Substitutions in a minibinder directed at a Bacteroidota cupin

Target, a cupin from Bacteroidota (possibly one domain of the protein): MKLIEQYQITDNGYHPFLIRDGWQVAQLNYMPEQEIGNIDKLDIHHLTDEVFILLKGKAVLISAEINRIDVQFEVEVMRPNIIYNIPVNTWHNIAMSTDCEIIIVEKSNTHEGDFEFFPLSDEKKEEMEALVREVCNL

Starting design, a 79-residue minibinder: MSMREKLIEILENIIKEVFPDMDEEEVKELAEEYLDYRETGKDYDEEFFYFQSKVSKKFYQYLKENGLIDLFYNYLYNK

Predicted complex (target, then binder):
């Protein structure tokens, strides 16, 4: 019997692989929806922070404030060995290179109902893409 | 009272707090639209998503404080 559990996630997409009472760890590997040209909405969680850790490849974290007349973006190029946290109630997304792998830590079962989306107009999508491309070649 | 009716009442109170000058009929209509969107995911216009962005934080906070989060998730998936 082995007491130390091991996980290796090689498939594309979002994989919550360790779910416990109150917390979970997931791995997000590249998927087409996270390629910069395919991001067309923002995500939010109302009950949890979301911690992001870059394992491989390149990623840009995107956060936003939504005002009645505008969406204001901030972008952060992820670096190895830096722990990033998206605070609760923060509009965000993440752009990933095709080899990108991310660890995510958050409240357990967030994916069951603690999410909402804000679709971006074509103009705001292009603005976001320009900011990301300015700081990182994904 | 059905779970939907309870959620509508909660949403109406929150909408009145966020938009205190909105009339009662519009408040009820927007509360129903909020749940309809969450249930179906149908496309809505930019004004609706701005409205959603102003209401959801308070709605989830209320659900959390009153132990209603699991009931809300069950409502969304088991209607």
């Amino acid at each position: 019997m082995k007491l130390i559990e091991q996980y290796q996630i090689t498939d594309n997409g979002y994989h919550p692989f360790l779910i416990r009472d109150g917390w979970q760890v997931a791995q997000l590997n590249y998927m087409p929806e996270q390629e910069i040209g395919n991001i067309d909405k923002l995500d939010i969680h109302h009950l949890t922070d979301e911690v992001f850790i870059l394992l491989k490849g390149k990623a840009v974290l995107i956060s936003a404030e939504i005002n009645r007349i505008d969406v204001q973006f901030e972008v952060e190029v992820m670096r190895p060995n830096i722990i990033y946290n998206i605070p609760v109630n923060t509009w965000h997304n993440i752009a990933m290179s095709t080899d990108c792998e991310i660890i995510i830590v958050e409240k357990s079962n967030t994916h069951e109902g603690d999410f909402e989306f804000f679709p971006l107009s074509d103009e705001k999508k292009e603005e976001m893409e320009a900011l990301v491309r300015e700081v990182c070649n994904l | 009272m059905s779970m939907r009716e309870k959620l509508i009442e909660i949403l109406e109170n929150i909408i009145k707090e966020v938009f205190p000058d909105m009339d009662e009929e519009e408040v009820k209509e927007l509360a129903e639209e909020y749940l309809d969107y969450r249930e179906t995911g149908k496309d809505y216009d930019e004004e609706f998503f701005y409205f959603q962005s102003k209401v959801s934080k308070k709605f989830y906070q209320y659900l959390k404080e009153n132990g209603l989060i699991d009931l809300f998730y069950n409502y969304l998936y088991n209607k």

The target site comprised strand residues, including Ile66 and Glu116 through Pro119, helical Glu112, and loop residues such as His46, Leu47, Arg68 and Trp91. The binder faced it with helices 2, 3 and 4. All structures and outcomes here were computed, and none was measured in a laboratory. Each candidate was made from, and compared with, the best design so far; substitutions were carried forward only where stated.

1. Y34M+S56P replaced binder Tyr34 (helix 2) and Ser56 (helix 3), both hydrogen-bonded to target Glu116; Ser56 also touched target His46. The candidate was expected to be a far weaker binder and could not be placed reliably. Neither new side chain can donate those hydrogen bonds, and proline probably disturbed the helix.

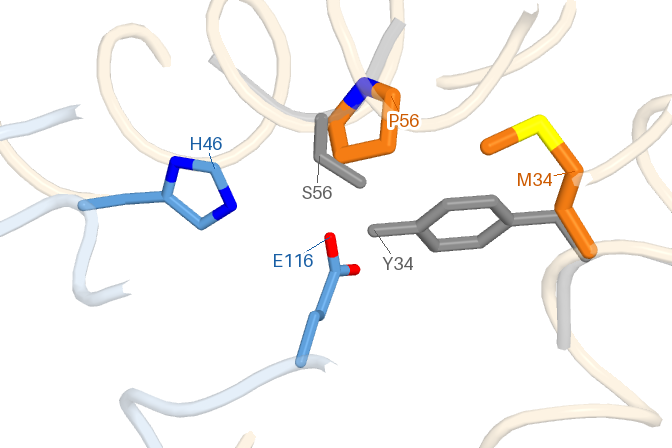
Y34M+S56P overlaid on the earlier pose near target His46 and Glu116, with old side chains gray, new ones orange and target residues blue. Here and below, any dashes link polar atoms that lie close in one sampled model; only those that persist from model to model count as bonds in the text.

2. I69L altered a helix 4 residue resting on target Leu47. Computed binding went down. Leucine kept that contact, but binder Gln52 shifted its hydrogen bond from the target's Phe117 backbone to Glu116. The different branching may have nudged the binder's position.

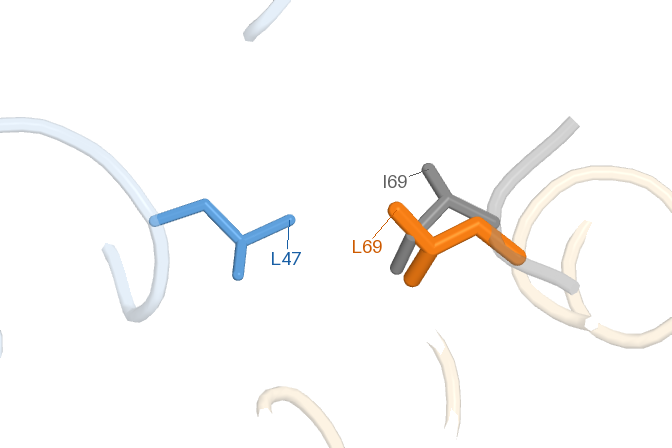
I69L beside target Leu47.

3. F49N+Y77T replaced binder Phe49 (helix 3), which lay against target Phe118 and Pro119, and Tyr77 (helix 4), hydrogen-bonded to the target's Glu112 backbone. Predicted binding was essentially unchanged. Asn49 retained both partners while Thr77 only grazed Glu112, suggesting that neither ring was indispensable.

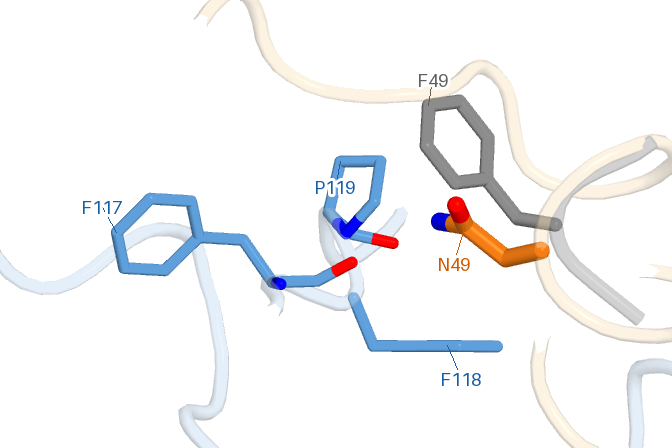
F49N with target Phe117, Phe118 and Pro119.

4. K64W+I69N changed two binder residues that touched target Leu47, from helices 3 and 4. The pair was predicted to destabilize the complex greatly, and no dependable pose emerged. Tryptophan's bulk or asparagine's polarity could have spoiled this nonpolar contact.

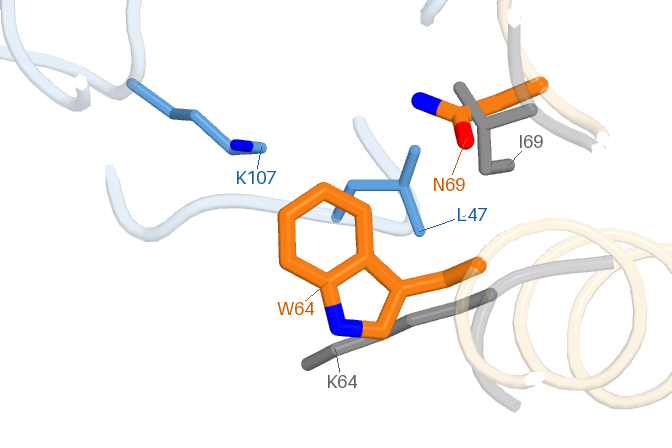
K64W+I69N near target Leu47 and Lys107.

5. S56H exchanged only the binder serine that met target His46 and Glu116. Computed binding fell sharply, leaving the binder's placement uncertain. There was probably too little room between these target residues for a ring.

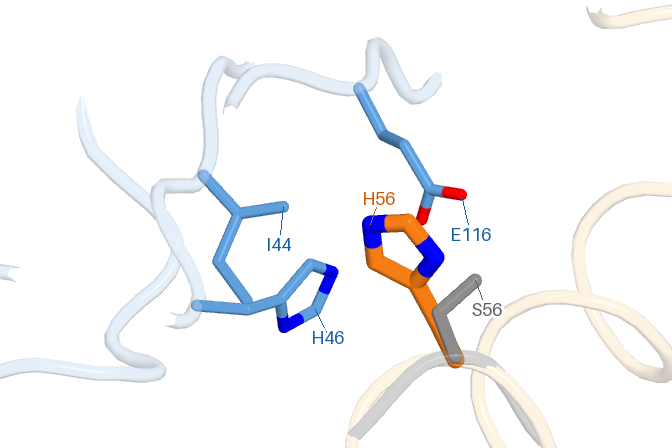
S56H overlaid on the earlier pose, with target Ile44, His46 and Glu116.

6. F49Y+Y73F added a hydroxyl to the binder ring on target Phe118 and Pro119 and removed one from Tyr73 (helix 4), which lay along target Glu112 to Asp114 and hydrogen-bonded to the Asp114 backbone. The candidate was expected to be a stronger binder, and both substitutions were carried forward. Tyr49 kept its partners, Phe73 additionally reached target Leu47, and binder Ser53 gained target Ile66 and Phe118. Better nonpolar packing may have outweighed lost polar contacts, including binder Glu47's salt bridge to target Arg68, but neither substitution could be credited alone.

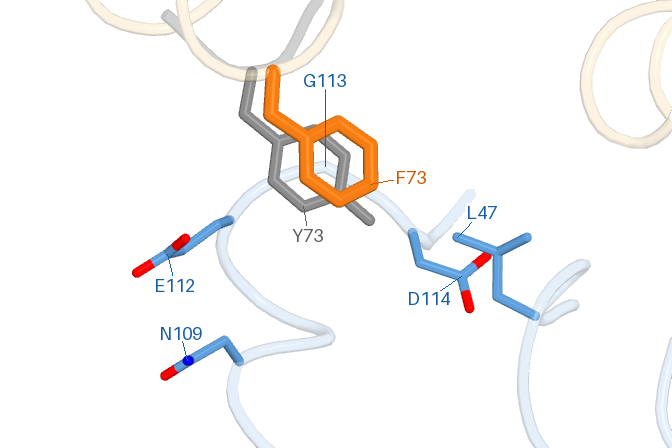
Y73F among target Leu47, Asn109, Glu112, Gly113 and Asp114.

7. K54Q replaced a helix 3 lysine that scarcely reached target Ile66. Computed binding went up, and the substitution was retained. Gln54 hydrogen-bonded to the Ile66 backbone and settled against target Asn67 and Arg68. A neutral amide plausibly suited this spot because it could pair with the backbone without putting positive charge beside an arginine.

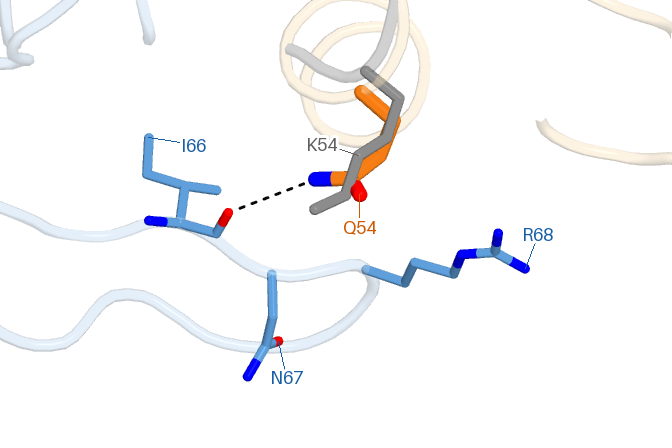
K54Q with target Ile66, Asn67 and Arg68.

8. Y37R replaced a helix 2 tyrosine hydrogen-bonded to the target's Phe117 backbone. It was predicted to destabilize the complex severely. Arg37 found no lasting partner, and binder Gln52 also lost its bond to Phe117. The rigid tyrosine may have supported this region in a way flexible arginine could not.

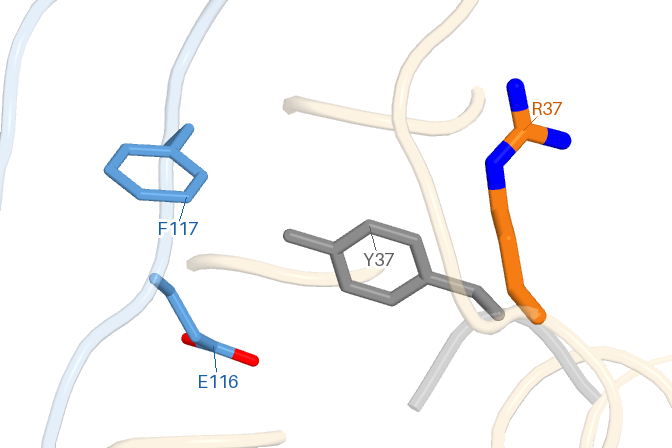
Y37R near target Glu116 and Phe117.

9. R38E reversed the charge of a helix 2 arginine that formed a salt bridge with target Glu116 and a hydrogen bond with the Gly113 backbone. The candidate was expected to be a weaker binder. Glu38 lost both interactions and sat close to Glu116, making repulsion between the carboxylates a likely cause.

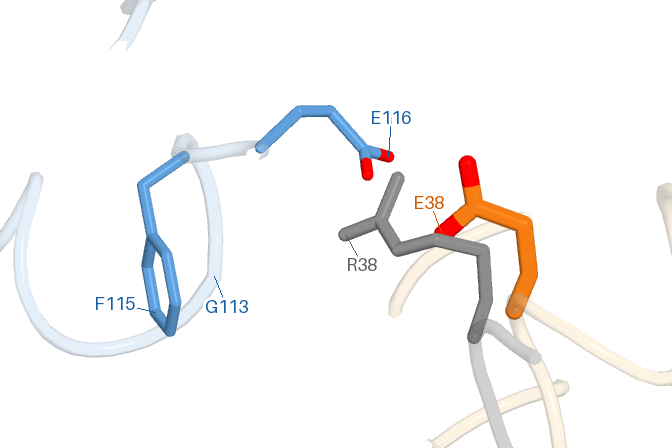
R38E with target Gly113, Phe115 and Glu116.

10. R38H+K57L replaced the same salt-bridging arginine and binder Lys57 (helix 3), which touched target Asn89. Computed binding dropped steeply. His38 hydrogen-bonded to target Glu116 without a salt bridge, and Leu57 stayed against Asn89. Histidine, shorter and mostly neutral, was probably a poor stand-in, though leucine beside a polar residue may also have contributed.

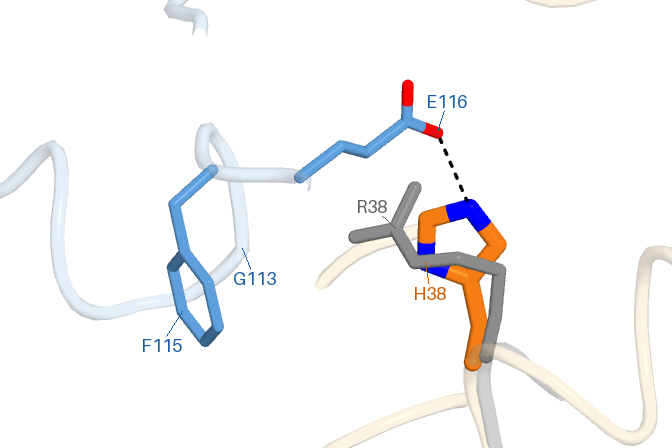
R38H with target Gly113, Phe115 and Glu116.

11. Y49R put a positive side chain in place of the binder ring on target Phe118 and Pro119. A much weaker binder was predicted. Arg49 still touched both, but binder Tyr34, Tyr50 and Ser53 lost contacts with target Glu116, Ile69 and Phe118, respectively. Since neutral asparagine had been tolerated earlier, charge or length on this nonpolar patch was the likelier problem than loss of the ring.

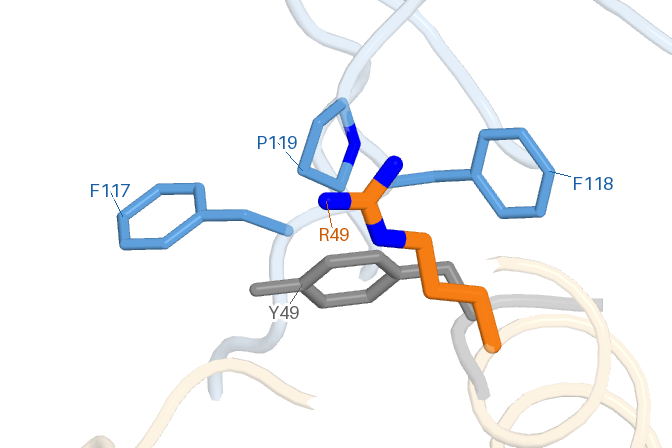
Y49R beside target Phe117, Phe118 and Pro119.

12. F19D+Y49L replaced binder Phe19, a loop residue against target Arg68, and Tyr49, on target Phe118 and Pro119. Together they were predicted to destabilize the complex greatly. Asp19 made no persistent contact, despite its charge being opposite to Arg68's, and Leu49 kept only Phe118. Lost packing at either position could have been responsible.

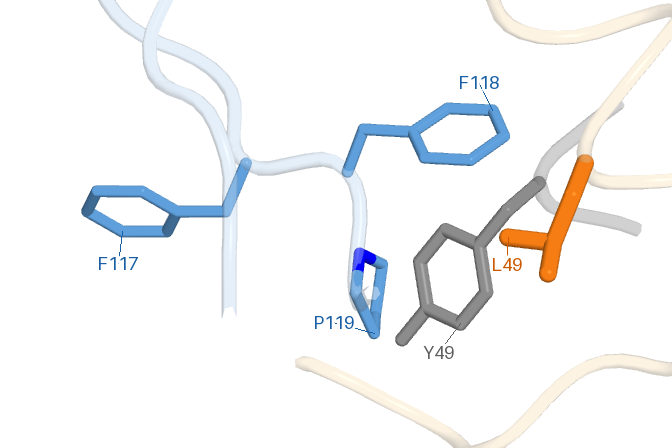
Y49L beside target Phe117, Phe118 and Pro119.

13. Q54L+S56E changed binder Gln54, hydrogen-bonded to the target's Ile66 backbone, and Ser56, hydrogen-bonded to target His46 and Glu116. Computed binding went far down, with no trustworthy pose. Leucine could not supply the amide's bond, and glutamate probably brought both crowding and like charge to Glu116.

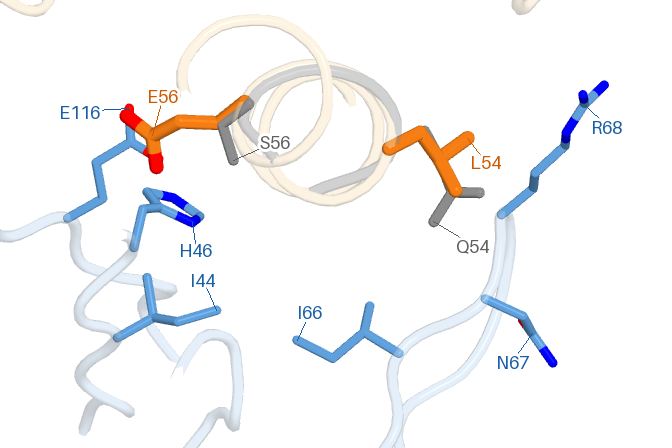
Q54L+S56E overlaid on the earlier pose, with target Ile44, His46, Ile66, Asn67, Arg68 and Glu116.

14. R38N+I69E replaced the binder's salt-bridge partner for target Glu116 and its isoleucine on target Leu47. The candidate was expected to bind more weakly. Asn38 hardly reached Glu116, while Glu69 remained on Leu47. The missing salt bridge, a carboxylate against a nonpolar side chain, or both could explain the decline.

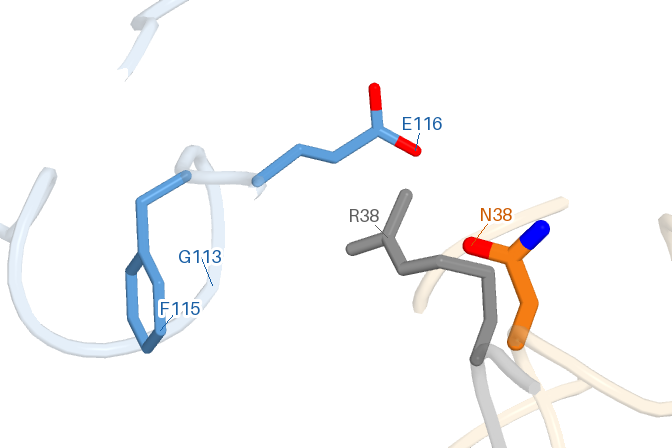
R38N with target Gly113, Phe115 and Glu116.

15. R38K+K57R swapped the basic residues facing target Glu116 and Asn89, respectively. Computed binding held about level. Lys38 preserved the salt bridge and hydrogen-bonded to the target's Phe115 backbone, and Arg57 still touched Asn89. A long, positive side chain appeared to be sufficient at either position.

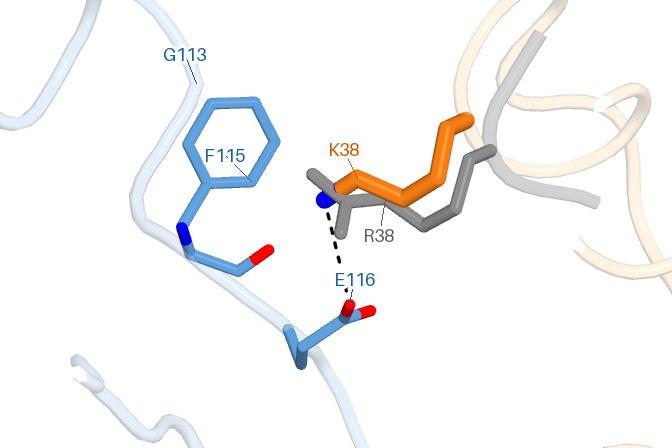
R38K with target Gly113, Phe115 and Glu116.

16. Y49D+K57T shortened the binder side chains on target Phe118 and Pro119 and on target Asn89. The result was predicted to be a far weaker binder. Asp49 touched only Pro119, whereas Thr57 kept Asn89. This was consistent with charge being unwelcome at position 49, although threonine's share remained unknown.

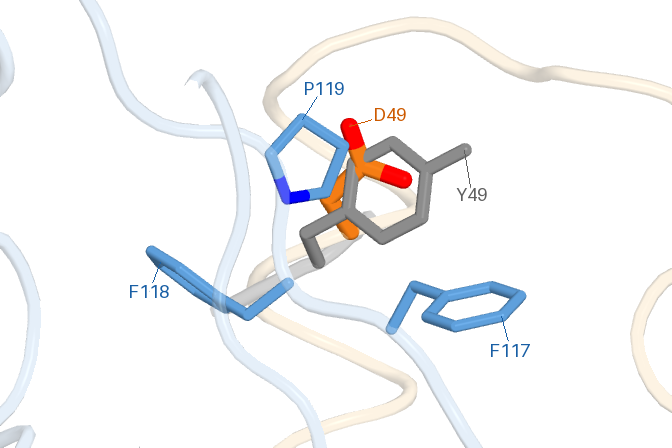
Y49D beside target Phe117, Phe118 and Pro119.

17. Y50H+S56L replaced binder Tyr50 (helix 3), spread across target Ile66, Arg68 through Val71 and Phe118, and Ser56, bonded to target His46 and Glu116. The pair was predicted to destabilize the complex severely, and the pose became unreliable. Histidine would cover less of that largely nonpolar surface, and leucine probably crowded position 56.

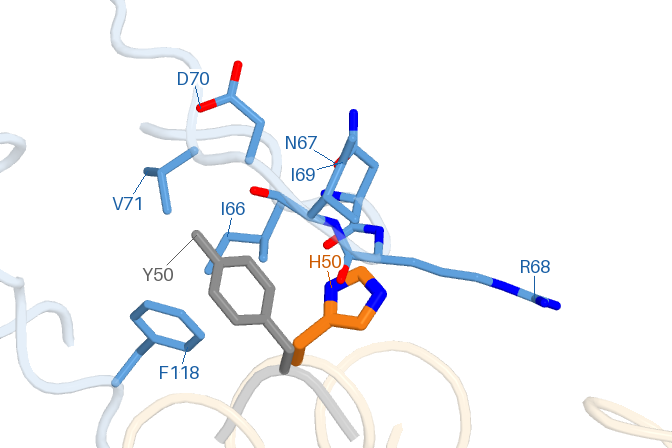
Y50H overlaid on the earlier pose, with target Ile66 through Val71 and Phe118.

18. S53A+Y77Q changed binder Ser53 (helix 3), nestled against target Ile66, Trp91 and Phe118, and Tyr77, which by then had no consistent target contact. Computed binding rose, and both substitutions were kept. Ala53 held the same partners, Gln77 hydrogen-bonded to the target's Glu112 backbone, and binder Gln54 added a bond to the Asn67 backbone. Removing a hydroxyl from nonpolar surroundings and restoring a bond to Glu112 may each have helped.

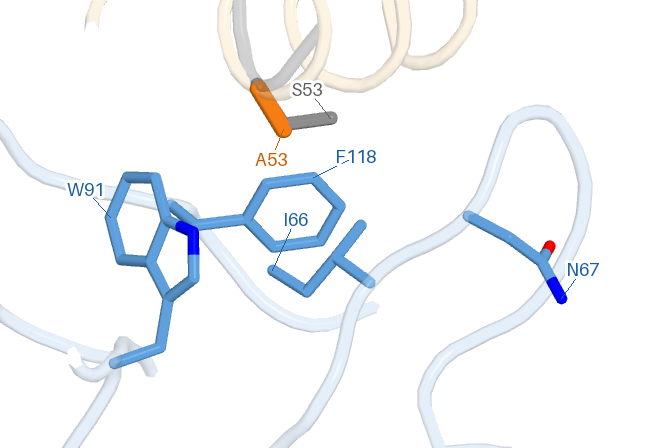
S53A among target Ile66, Asn67, Trp91 and Phe118.

Candidate 18, carrying F49Y+S53A+K54Q+Y73F+Y77Q, was the best overall. It was expected to be a far stronger binder than the starting design, and its interface was modelled with confidence.

Final design: MSMREKLIEILENIIKEVFPDMDEEEVKELAEEYLDYRETGKDYDEEFYYFQAQVSKKFYQYLKENGLIDLFFNYLQNK

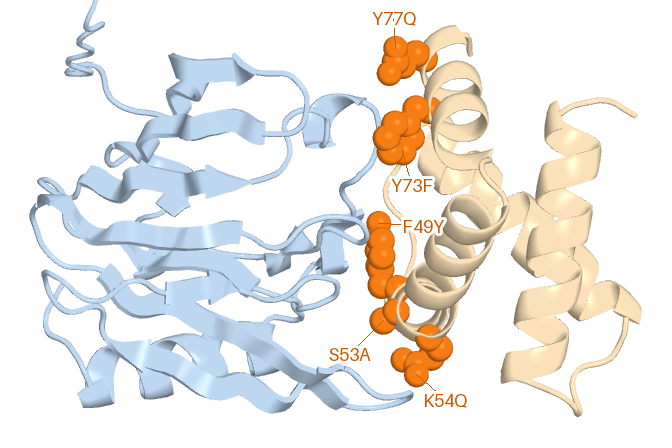
The final complex, with the target pale blue, the binder pale orange and side chains differing from the start shown as orange spheres.

The predictions favored nonpolar packing bordered by hydrogen bonds to the target's backbone. Binder Tyr49, Tyr50 and Ala53 covered the patch around target Ile66, Trp91, Phe118 and Pro119, while binder Tyr60, Ile69 and Phe73 gathered on target Leu47. Binder Tyr37, Gln52, Gln54 and Gln77 suited exposed backbone groups. Target Glu116 was best served by a long, positive residue at binder position 38 and a small serine at 56, alongside Tyr34. Among these choices, Tyr49, Ala53, Phe73 and Gln77 were introduced only in pairs, so their individual benefits remained uncertain.

The predictions argued against anything larger than serine at binder position 56, a charge at 49, a negative or shorter neutral residue at 38, arginine at 37, and even leucine at 69. Less conclusively, they also favored keeping binder Phe19 against target Arg68 and a basic residue at position 57 beside target Asn89.